Mutational analysis of a minibinder against FluMu protein gp41

The target is the Mu-like prophage FluMu protein gp41 from Luteibacter yeojuensis.

Target sequence: MNMEATKLDMEITGQLAVGLPHNGMRHREFVLRAALAGDTIGAQLAYPDGPYSLIAVDQLRRQLVRVGTIPLEQITTDYLSRELLDLDYKVIQAAERRLEKKLMQASAESSTGDASNTSSSVTATD

Starting binder sequence: MTLKEAEDENIRKTRKLRRLLAANPGDPEKVRRLSEEYADLILKSFAKMKRASEEEAARAENQ

Backbone model:
Amino acid sequence: MNMEATKLDMEITGQLAVGLPHNGMRHREFVLRAALAGDTIGAQLAYPDGPYSLIAVDQLRRQLVRVGTIPLEQITTDYLSRELLDLDYKVIQAAERRLEKKLMQASAESSTGDASNTSSSVTATD
Amino acid sequence: MTLKEAEDENIRKTRKLRRLLAANPGDPEKVRRLSEEYADLILKSFAKMKRASEEEAARAENQ
Repeated sequence: MNMEATKLDMEITGQLAVGLPHNGMRHREFVLRAALAGDTIGAQLAYPDGPYSLIAVDQLRRQLVRVGTIPLEQITTDYLSRELLDLDYKVIQAAERRLEKKLMQASAESSTGDASNTSSSVTATD
Repeated sequence: MTLKEAEDENIRKTRKLRRLLAANPGDPEKVRRLSEEYADLILKSFAKMKRASEEEAARAENQ
């Protein structure tokens, strides 16, 4: 296996509870990539007056690598706003949190002695 | 800070910086500095809105 390619595994798969409708069926499998600063900047430039929920959906659109077999060009912010159930939006948010945890864990396990920033580790708040 | 307060702050601050960028097209160093300031503001404002949204959702779920 090419370890360099898998070491940059910045994606996670998940399954929507209800799914997105396309071609008479509901597509539930999705691939989400890690958010980049450019996704946040791009989403806010696209919707500079908000509301936050619209900016957040646009950022999600940028992070979706795949949903079932739906062509990516059809997965627009408008499509998601109309068709993505709030409960499925929460499923994607949970997947993003799992991806973040996975990346932080992988970084810690790389055994780099330079863990100077690990003291800023996620502190659980009660 | 409530989500609405974070949204209002975002609109006010980003509109101001957008207008400054539009007003200074002939000074590349000033444009670069303002663009960096704008990107920083966007990232901080989004984080505030996101946190406020998550806190409202958590409060509704746990109360």

All structures and changes in binding described here are computed predictions, not measurements.

1. The first variant combines K50M and E54D in binder helix 2, where Lys50 rests against target Tyr52 and Glu54 grazes target Arg97. The pair is predicted to be deleterious, so the starting design remains the current lead. No reliable binding arrangement emerges, and the effects of the two mutations cannot be separated.

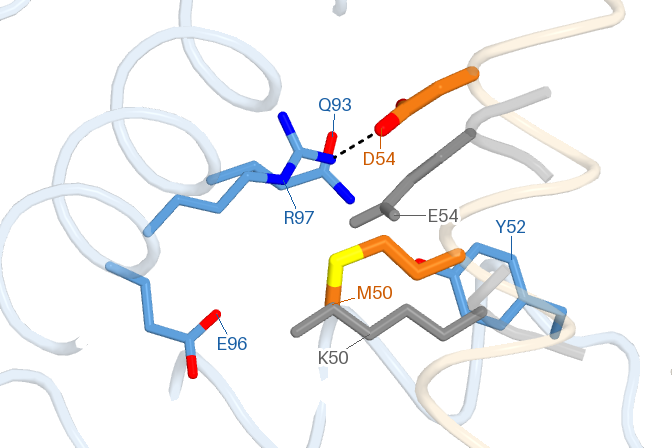
K50M and E54D near target Tyr52 and Arg97, with old side chains gray, new ones orange and target residues blue. Only one of the repeated predictions is pictured each time, with dashes for its possible hydrogen bonds; the text counts only contacts that most of the models share.

2. E7I and N10D alter helix 1, where Glu7 contacts target Tyr52 and hydrogen-bonds to its backbone, while Asn10 hydrogen-bonds to target Gln44. This variant is far inferior by the score and cannot be placed with confidence. The isoleucine side chain cannot form hydrogen bonds and aspartate adds a charge, so either may disrupt a polar contact.

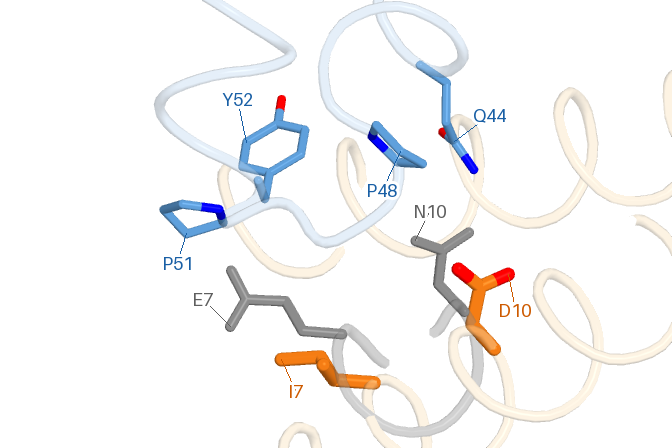
E7I and N10D, overlaid on the earlier pose, near target Gln44 and Tyr52.

3. I11V shortens a helix 1 residue touching target Asp49, while I42L reshapes a helix 2 residue lying against target Ile41 and Gln44. Together they are predicted to be beneficial, and the variant becomes the current lead. Val11 still touches Asp49; Leu42 contacts Ile41 and makes a backbone hydrogen bond with Gln44. Leucine's branching may seat the helix better, although neither mutation is tested alone.

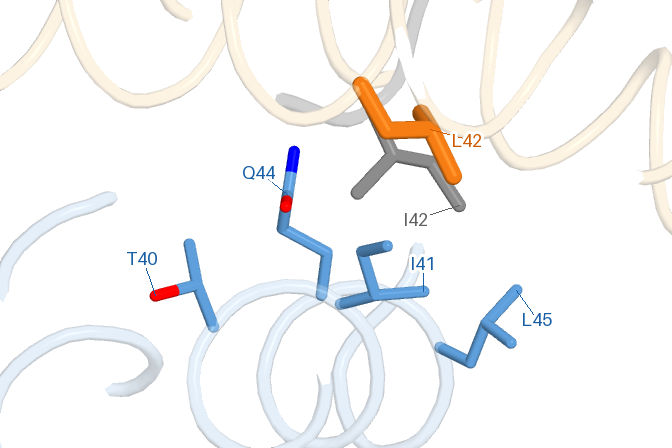
I42L beside target Ile41, Gln44 and Leu45.

4. T14S removes a methyl group from Thr14, which meets target Pro48 from helix 1. The predicted effect is neutral, and the mutation is not retained. Ser14 only brushes Pro48, but binder Leu42 gains packing against target Gln44, which may compensate.

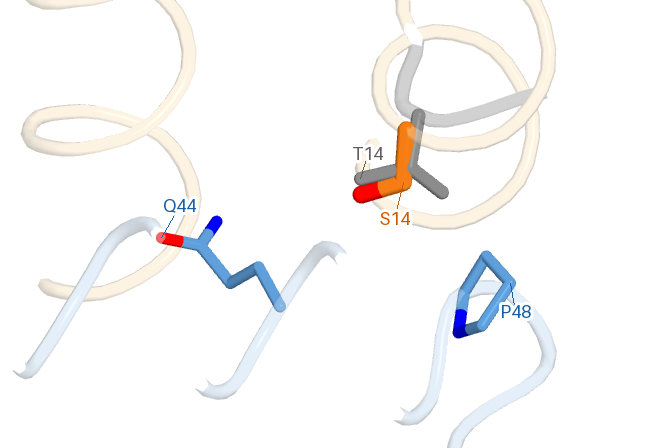
T14S beside target Gln44 and Pro48.

5. K50I replaces the lysine lying against target Tyr52. It is predicted to be strongly deleterious, and the modelled complex is uncertain. Both variants with a hydrophobic residue here fare poorly, suggesting that lysine's charge matters, perhaps because target Glu96 and Glu100 are nearby.

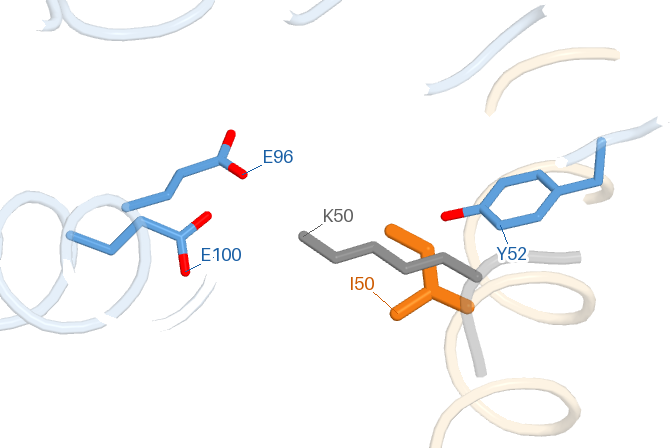
K50I, overlaid on the earlier pose, with target Tyr52, Glu96 and Glu100.

6. L42K exchanges the leucine that contacts target Ile41 and Gln44 for lysine. By the score, the variant is far inferior to the current lead. It has no dependable placement, plausibly because burying a charge beside hydrophobic Ile41 is costly.

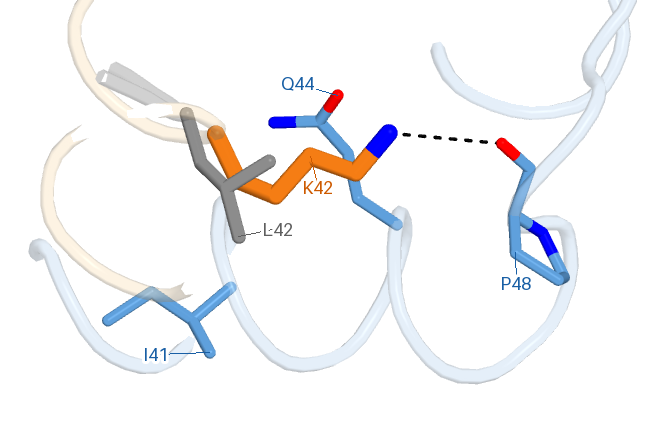
L42K near target Ile41 and Gln44.

7. E7V and T14F change the helix 1 residues that engage target Tyr52 and Pro48, respectively. A strongly deleterious effect is predicted, with no trustworthy arrangement of the chains. Valine cannot reproduce glutamate's hydrogen bond, and phenylalanine may crowd Pro48; either could be responsible.

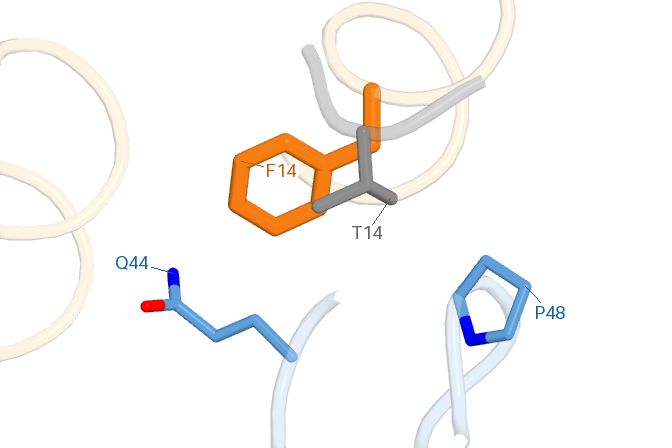
T14F, overlaid on the earlier pose, near target Gln44 and Pro48.

8. P25A changes a binder loop residue that makes no consistent contact with the target. The variant is superior by the score and becomes the current lead. Ala25 also stays off the interface, while binder Leu17 now meets target Leu45. A more flexible loop may let the helices settle differently, but no direct contact explains the gain.

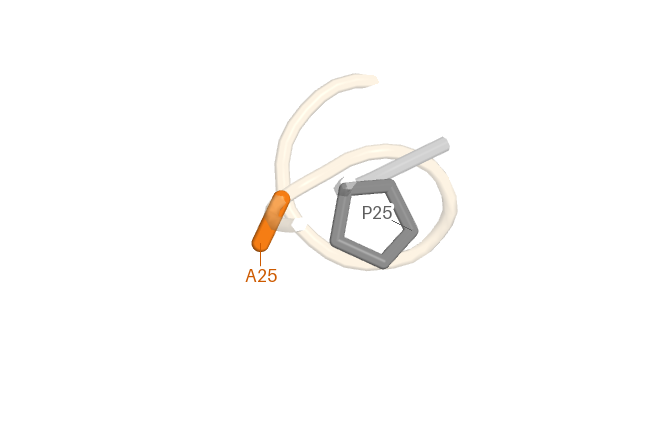
P25A, with the old binder overlaid on the new pose and no target residue close enough to draw.

9. E7K reverses the charge of Glu7, which in the current lead touches target Pro51 and Tyr52 and hydrogen-bonds to the latter's backbone. The mutation is predicted to be strongly deleterious. Lys7 merely skims target Asp49 and Gly50. The site probably needs a hydrogen-bond acceptor, which lysine, isoleucine and valine side chains all lack.

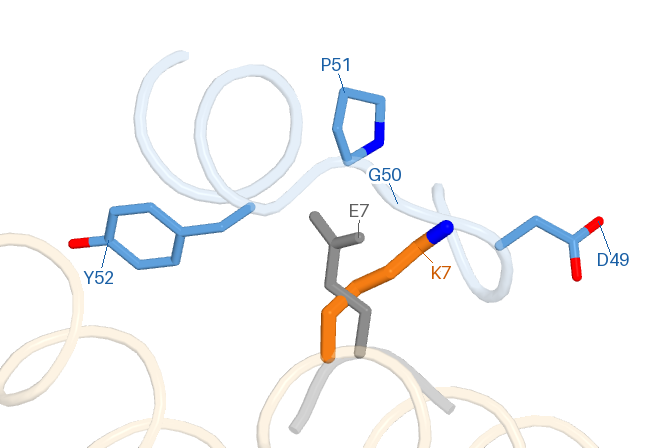
E7K beside target Asp49, Gly50, Pro51 and Tyr52.

10. E7W replaces the same glutamate, and R15Y replaces a helix 1 arginine that forms a salt bridge with target Asp49. The result is far inferior by the score. Trp7 spreads over target residues Asp49 to Tyr52 and Ile55, while Tyr15 finds no lasting partner. The binder shifts, gaining salt bridges to target Glu96 and Arg97 but losing the bond from its Asn10 to target Gln44. The new contacts apparently cannot replace the original polar ones.

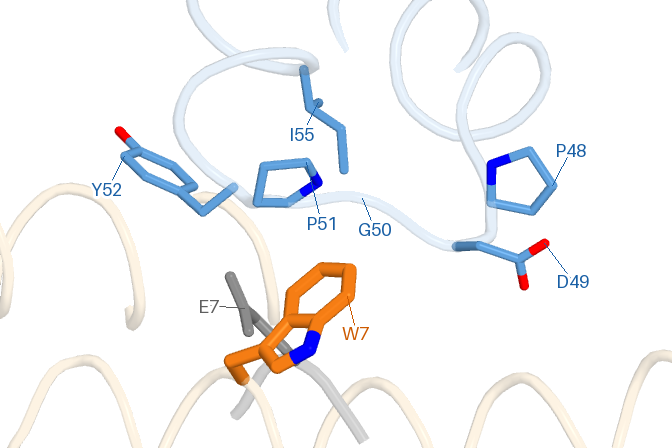
E7W near target Asp49, Pro51, Tyr52 and Ile55.

11. L21Y changes a helix 1 residue that just reaches target Leu45, and M49Y a helix 2 residue resting on target Tyr52. The combination is predicted to be deleterious. Tyr21 packs against Leu45, and Tyr49 contacts Tyr52 and hydrogen-bonds to its backbone, but binder Glu7 loses its hold on target Pro51 and Tyr52. Tyr49 may be displacing Glu7 from a shared partner.

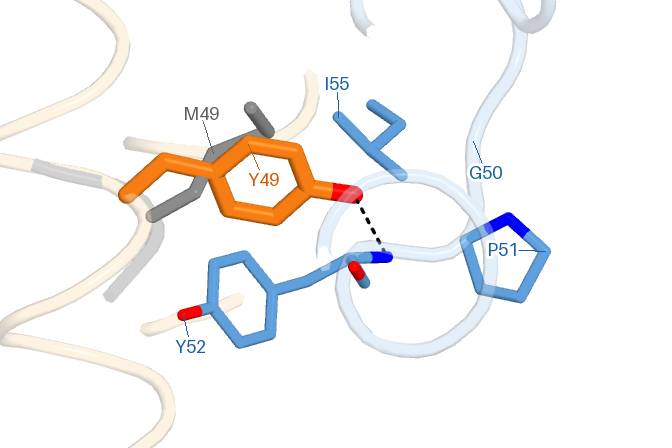
M49Y beside target Pro51, Tyr52 and Ile55.

12. L43A trims a helix 2 leucine that sits against target Ala37, Thr40 and Ile41. The variant is inferior by the score. Ala43 keeps none of these contacts steadily, probably because it is too short to cover this largely nonpolar patch.

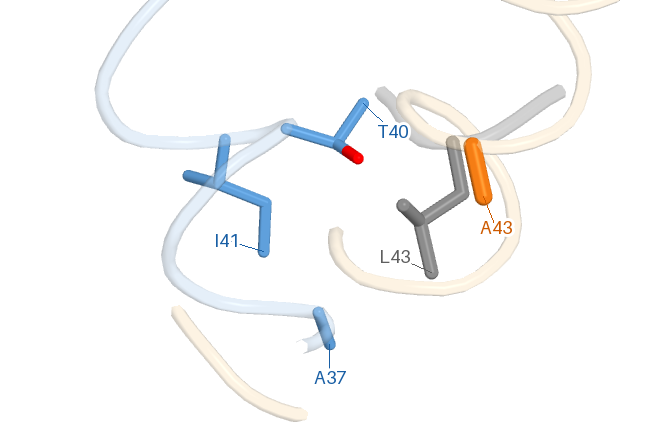
L43A facing target Ala37, Thr40 and Ile41.

13. V11R substitutes arginine for the valine touching target Asp49. The mutation is predicted to be beneficial and joins the current lead. Arg11 keeps that contact and adds a salt bridge, while binder Arg18 gains a hydrogen bond to the backbone of target Leu45. Either interaction could contribute to the improvement.

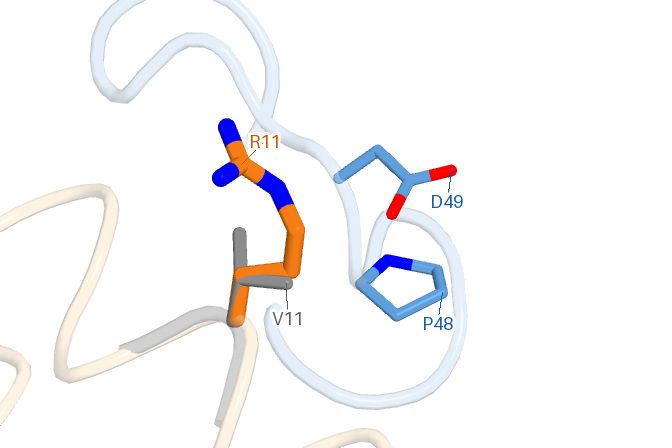
V11R beside target Pro48 and Asp49.

14. A39E and L42K alter neighbouring turns of helix 2, where Ala39 lightly touches target Ile41 and Leu42 engages target Ile41 and Gln44. The pair is predicted to be strongly deleterious, and its placement is unreliable. L42K alone was similarly damaging in variant 6, so it may suffice here; the effect of A39E is unresolved.

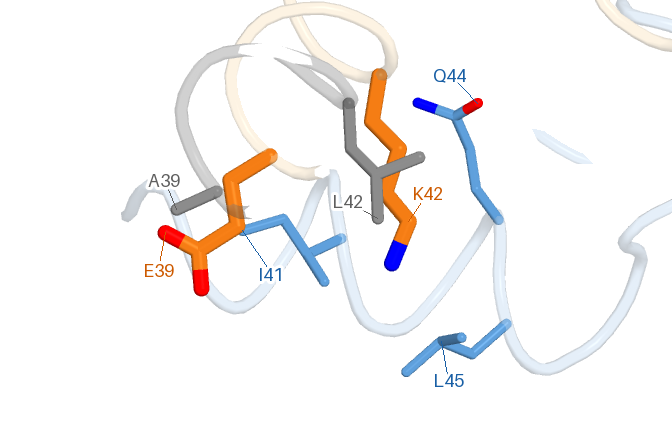
A39E and L42K near target Ile41, Gln44 and Leu45.

15. In helix 2, F46G removes a ring that contacts target Thr40, Gln44, Tyr52, Ile55 and Gln59, while S53A changes a residue against Tyr52. The score places this variant far below the current lead. Ala53 keeps its contact, but Gly46 scarcely reaches Thr40 and Gln44. Binder Tyr38 and Leu42 gain packing as Asn10 and Thr14 lose contacts. The missing ring is the likelier cause, and glycine may also destabilise the helix.

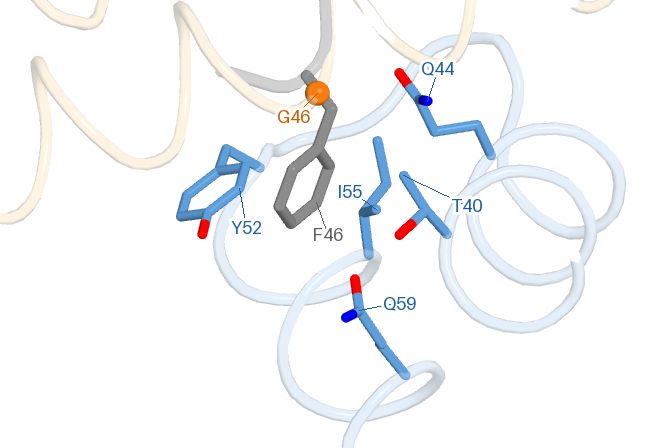
F46G among target Thr40, Gln44, Tyr52, Ile55 and Gln59.

16. F46I puts a branched aliphatic side chain in place of the same ring. This is predicted to be deleterious. Ile46 retains target Thr40, Gln44 and Tyr52 but misses Ile55 and Gln59, suggesting that the site needs phenylalanine's reach as well as its hydrophobicity.

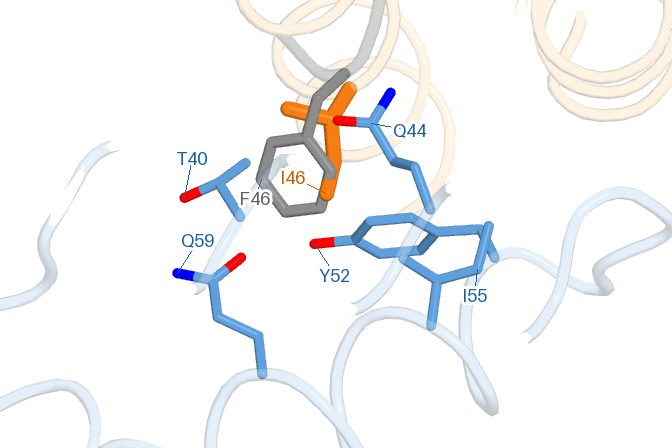
F46I among target Thr40, Gln44, Tyr52, Ile55 and Gln59.

17. R11A removes the arginine paired with target Asp49, and T14S shrinks a threonine now touching target Gln44, Leu45 and Pro48. The variant is superior by the score, and both mutations are carried forward. Ala11 only grazes Pro48 and Asp49, while Ser14 packs against Pro48 alone. These contacts do not explain the gain, but the Arg11 salt bridge appears dispensable. T14S was neutral in an earlier background, which does not settle its role here.

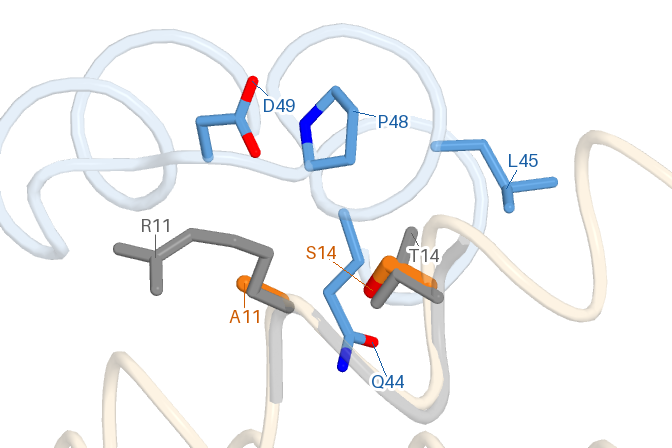
R11A and T14S near target Gln44, Leu45, Pro48 and Asp49.

18. A11S adds a hydroxyl group to the alanine at the edge of target Pro48 and Asp49. It is predicted to be neutral, and the current lead stands. Ser11 hydrogen-bonds to Asp49, a bond that may do little more than replace one with water.

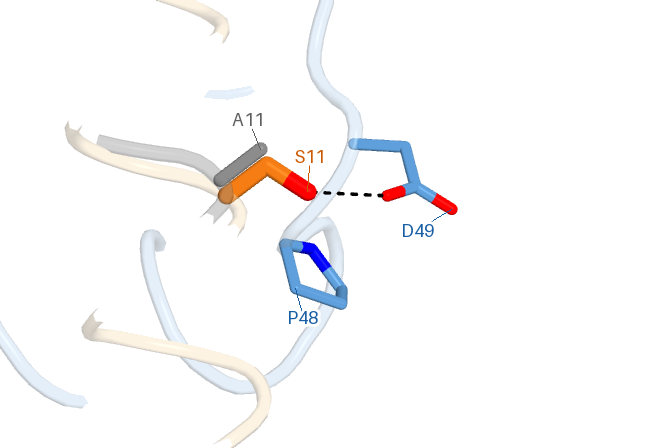
A11S beside target Pro48 and Asp49.

19. S14K lengthens the residue against target Pro48, while R51L changes a helix 2 residue with no stable target contact. The combination is far inferior by the score. Lys14 contacts Pro48 and hydrogen-bonds to its backbone, and Leu51 remains unengaged. Although binder Leu42 and Ser45 gain contacts, Arg15 loses its salt bridge to target Asp49, Glu7 leaves target Pro51, and Leu17 leaves target Leu45. The long lysine may unseat helix 1, though an effect of R51L cannot be excluded.

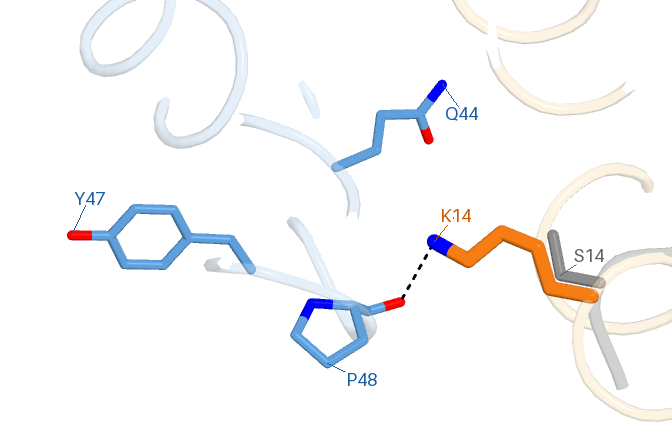
S14K near target Gln44, Tyr47 and Pro48, with the old binder overlaid on the new pose.

The best design is variant 17, which differs from the start by I11A, T14S, P25A and I42L and is far superior to it by the score.

Final binder sequence: MTLKEAEDENARKSRKLRRLLAANAGDPEKVRRLSEEYADLLLKSFAKMKRASEEEAARAENQ

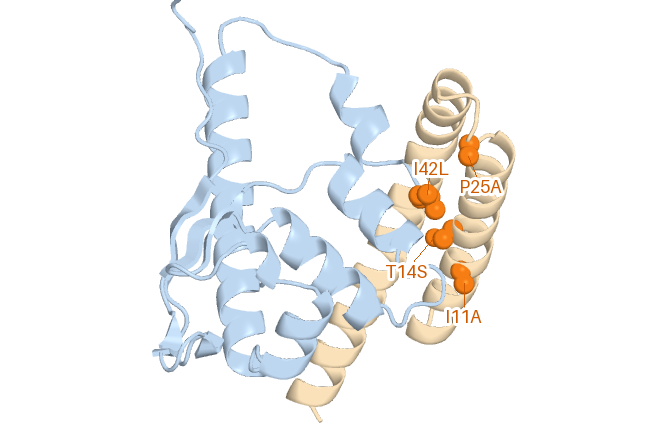
The final complex, with the target pale blue, the binder pale orange and side chains that differ from the start as orange spheres.

Against this target, the predictions favor a hydrophobic face on binder helix 2: Leu42 against target Ile41, Leu43 over target Ala37, Thr40 and Ile41, and a large aromatic Phe46 reaching target Ile55 and Gln59. Binder Met49, Lys50 and Ser53 surround target Tyr52, with lysine preferred to a hydrophobic residue at position 50.

On helix 1, they favor a hydrogen-bond acceptor, Glu7, for the backbone of target Tyr52. Asn10 paired with target Gln44 and Arg15 with target Asp49 also seem worth keeping, although neither is mutated alone. Small residues suffice at binder positions 11 and 14, and alanine is preferred to proline at loop position 25. The predictions disfavor a positive charge at 7 or 42, smaller side chains at 43 or 46, possibly bulk at 14, and new contacts gained at the expense of the existing polar ones.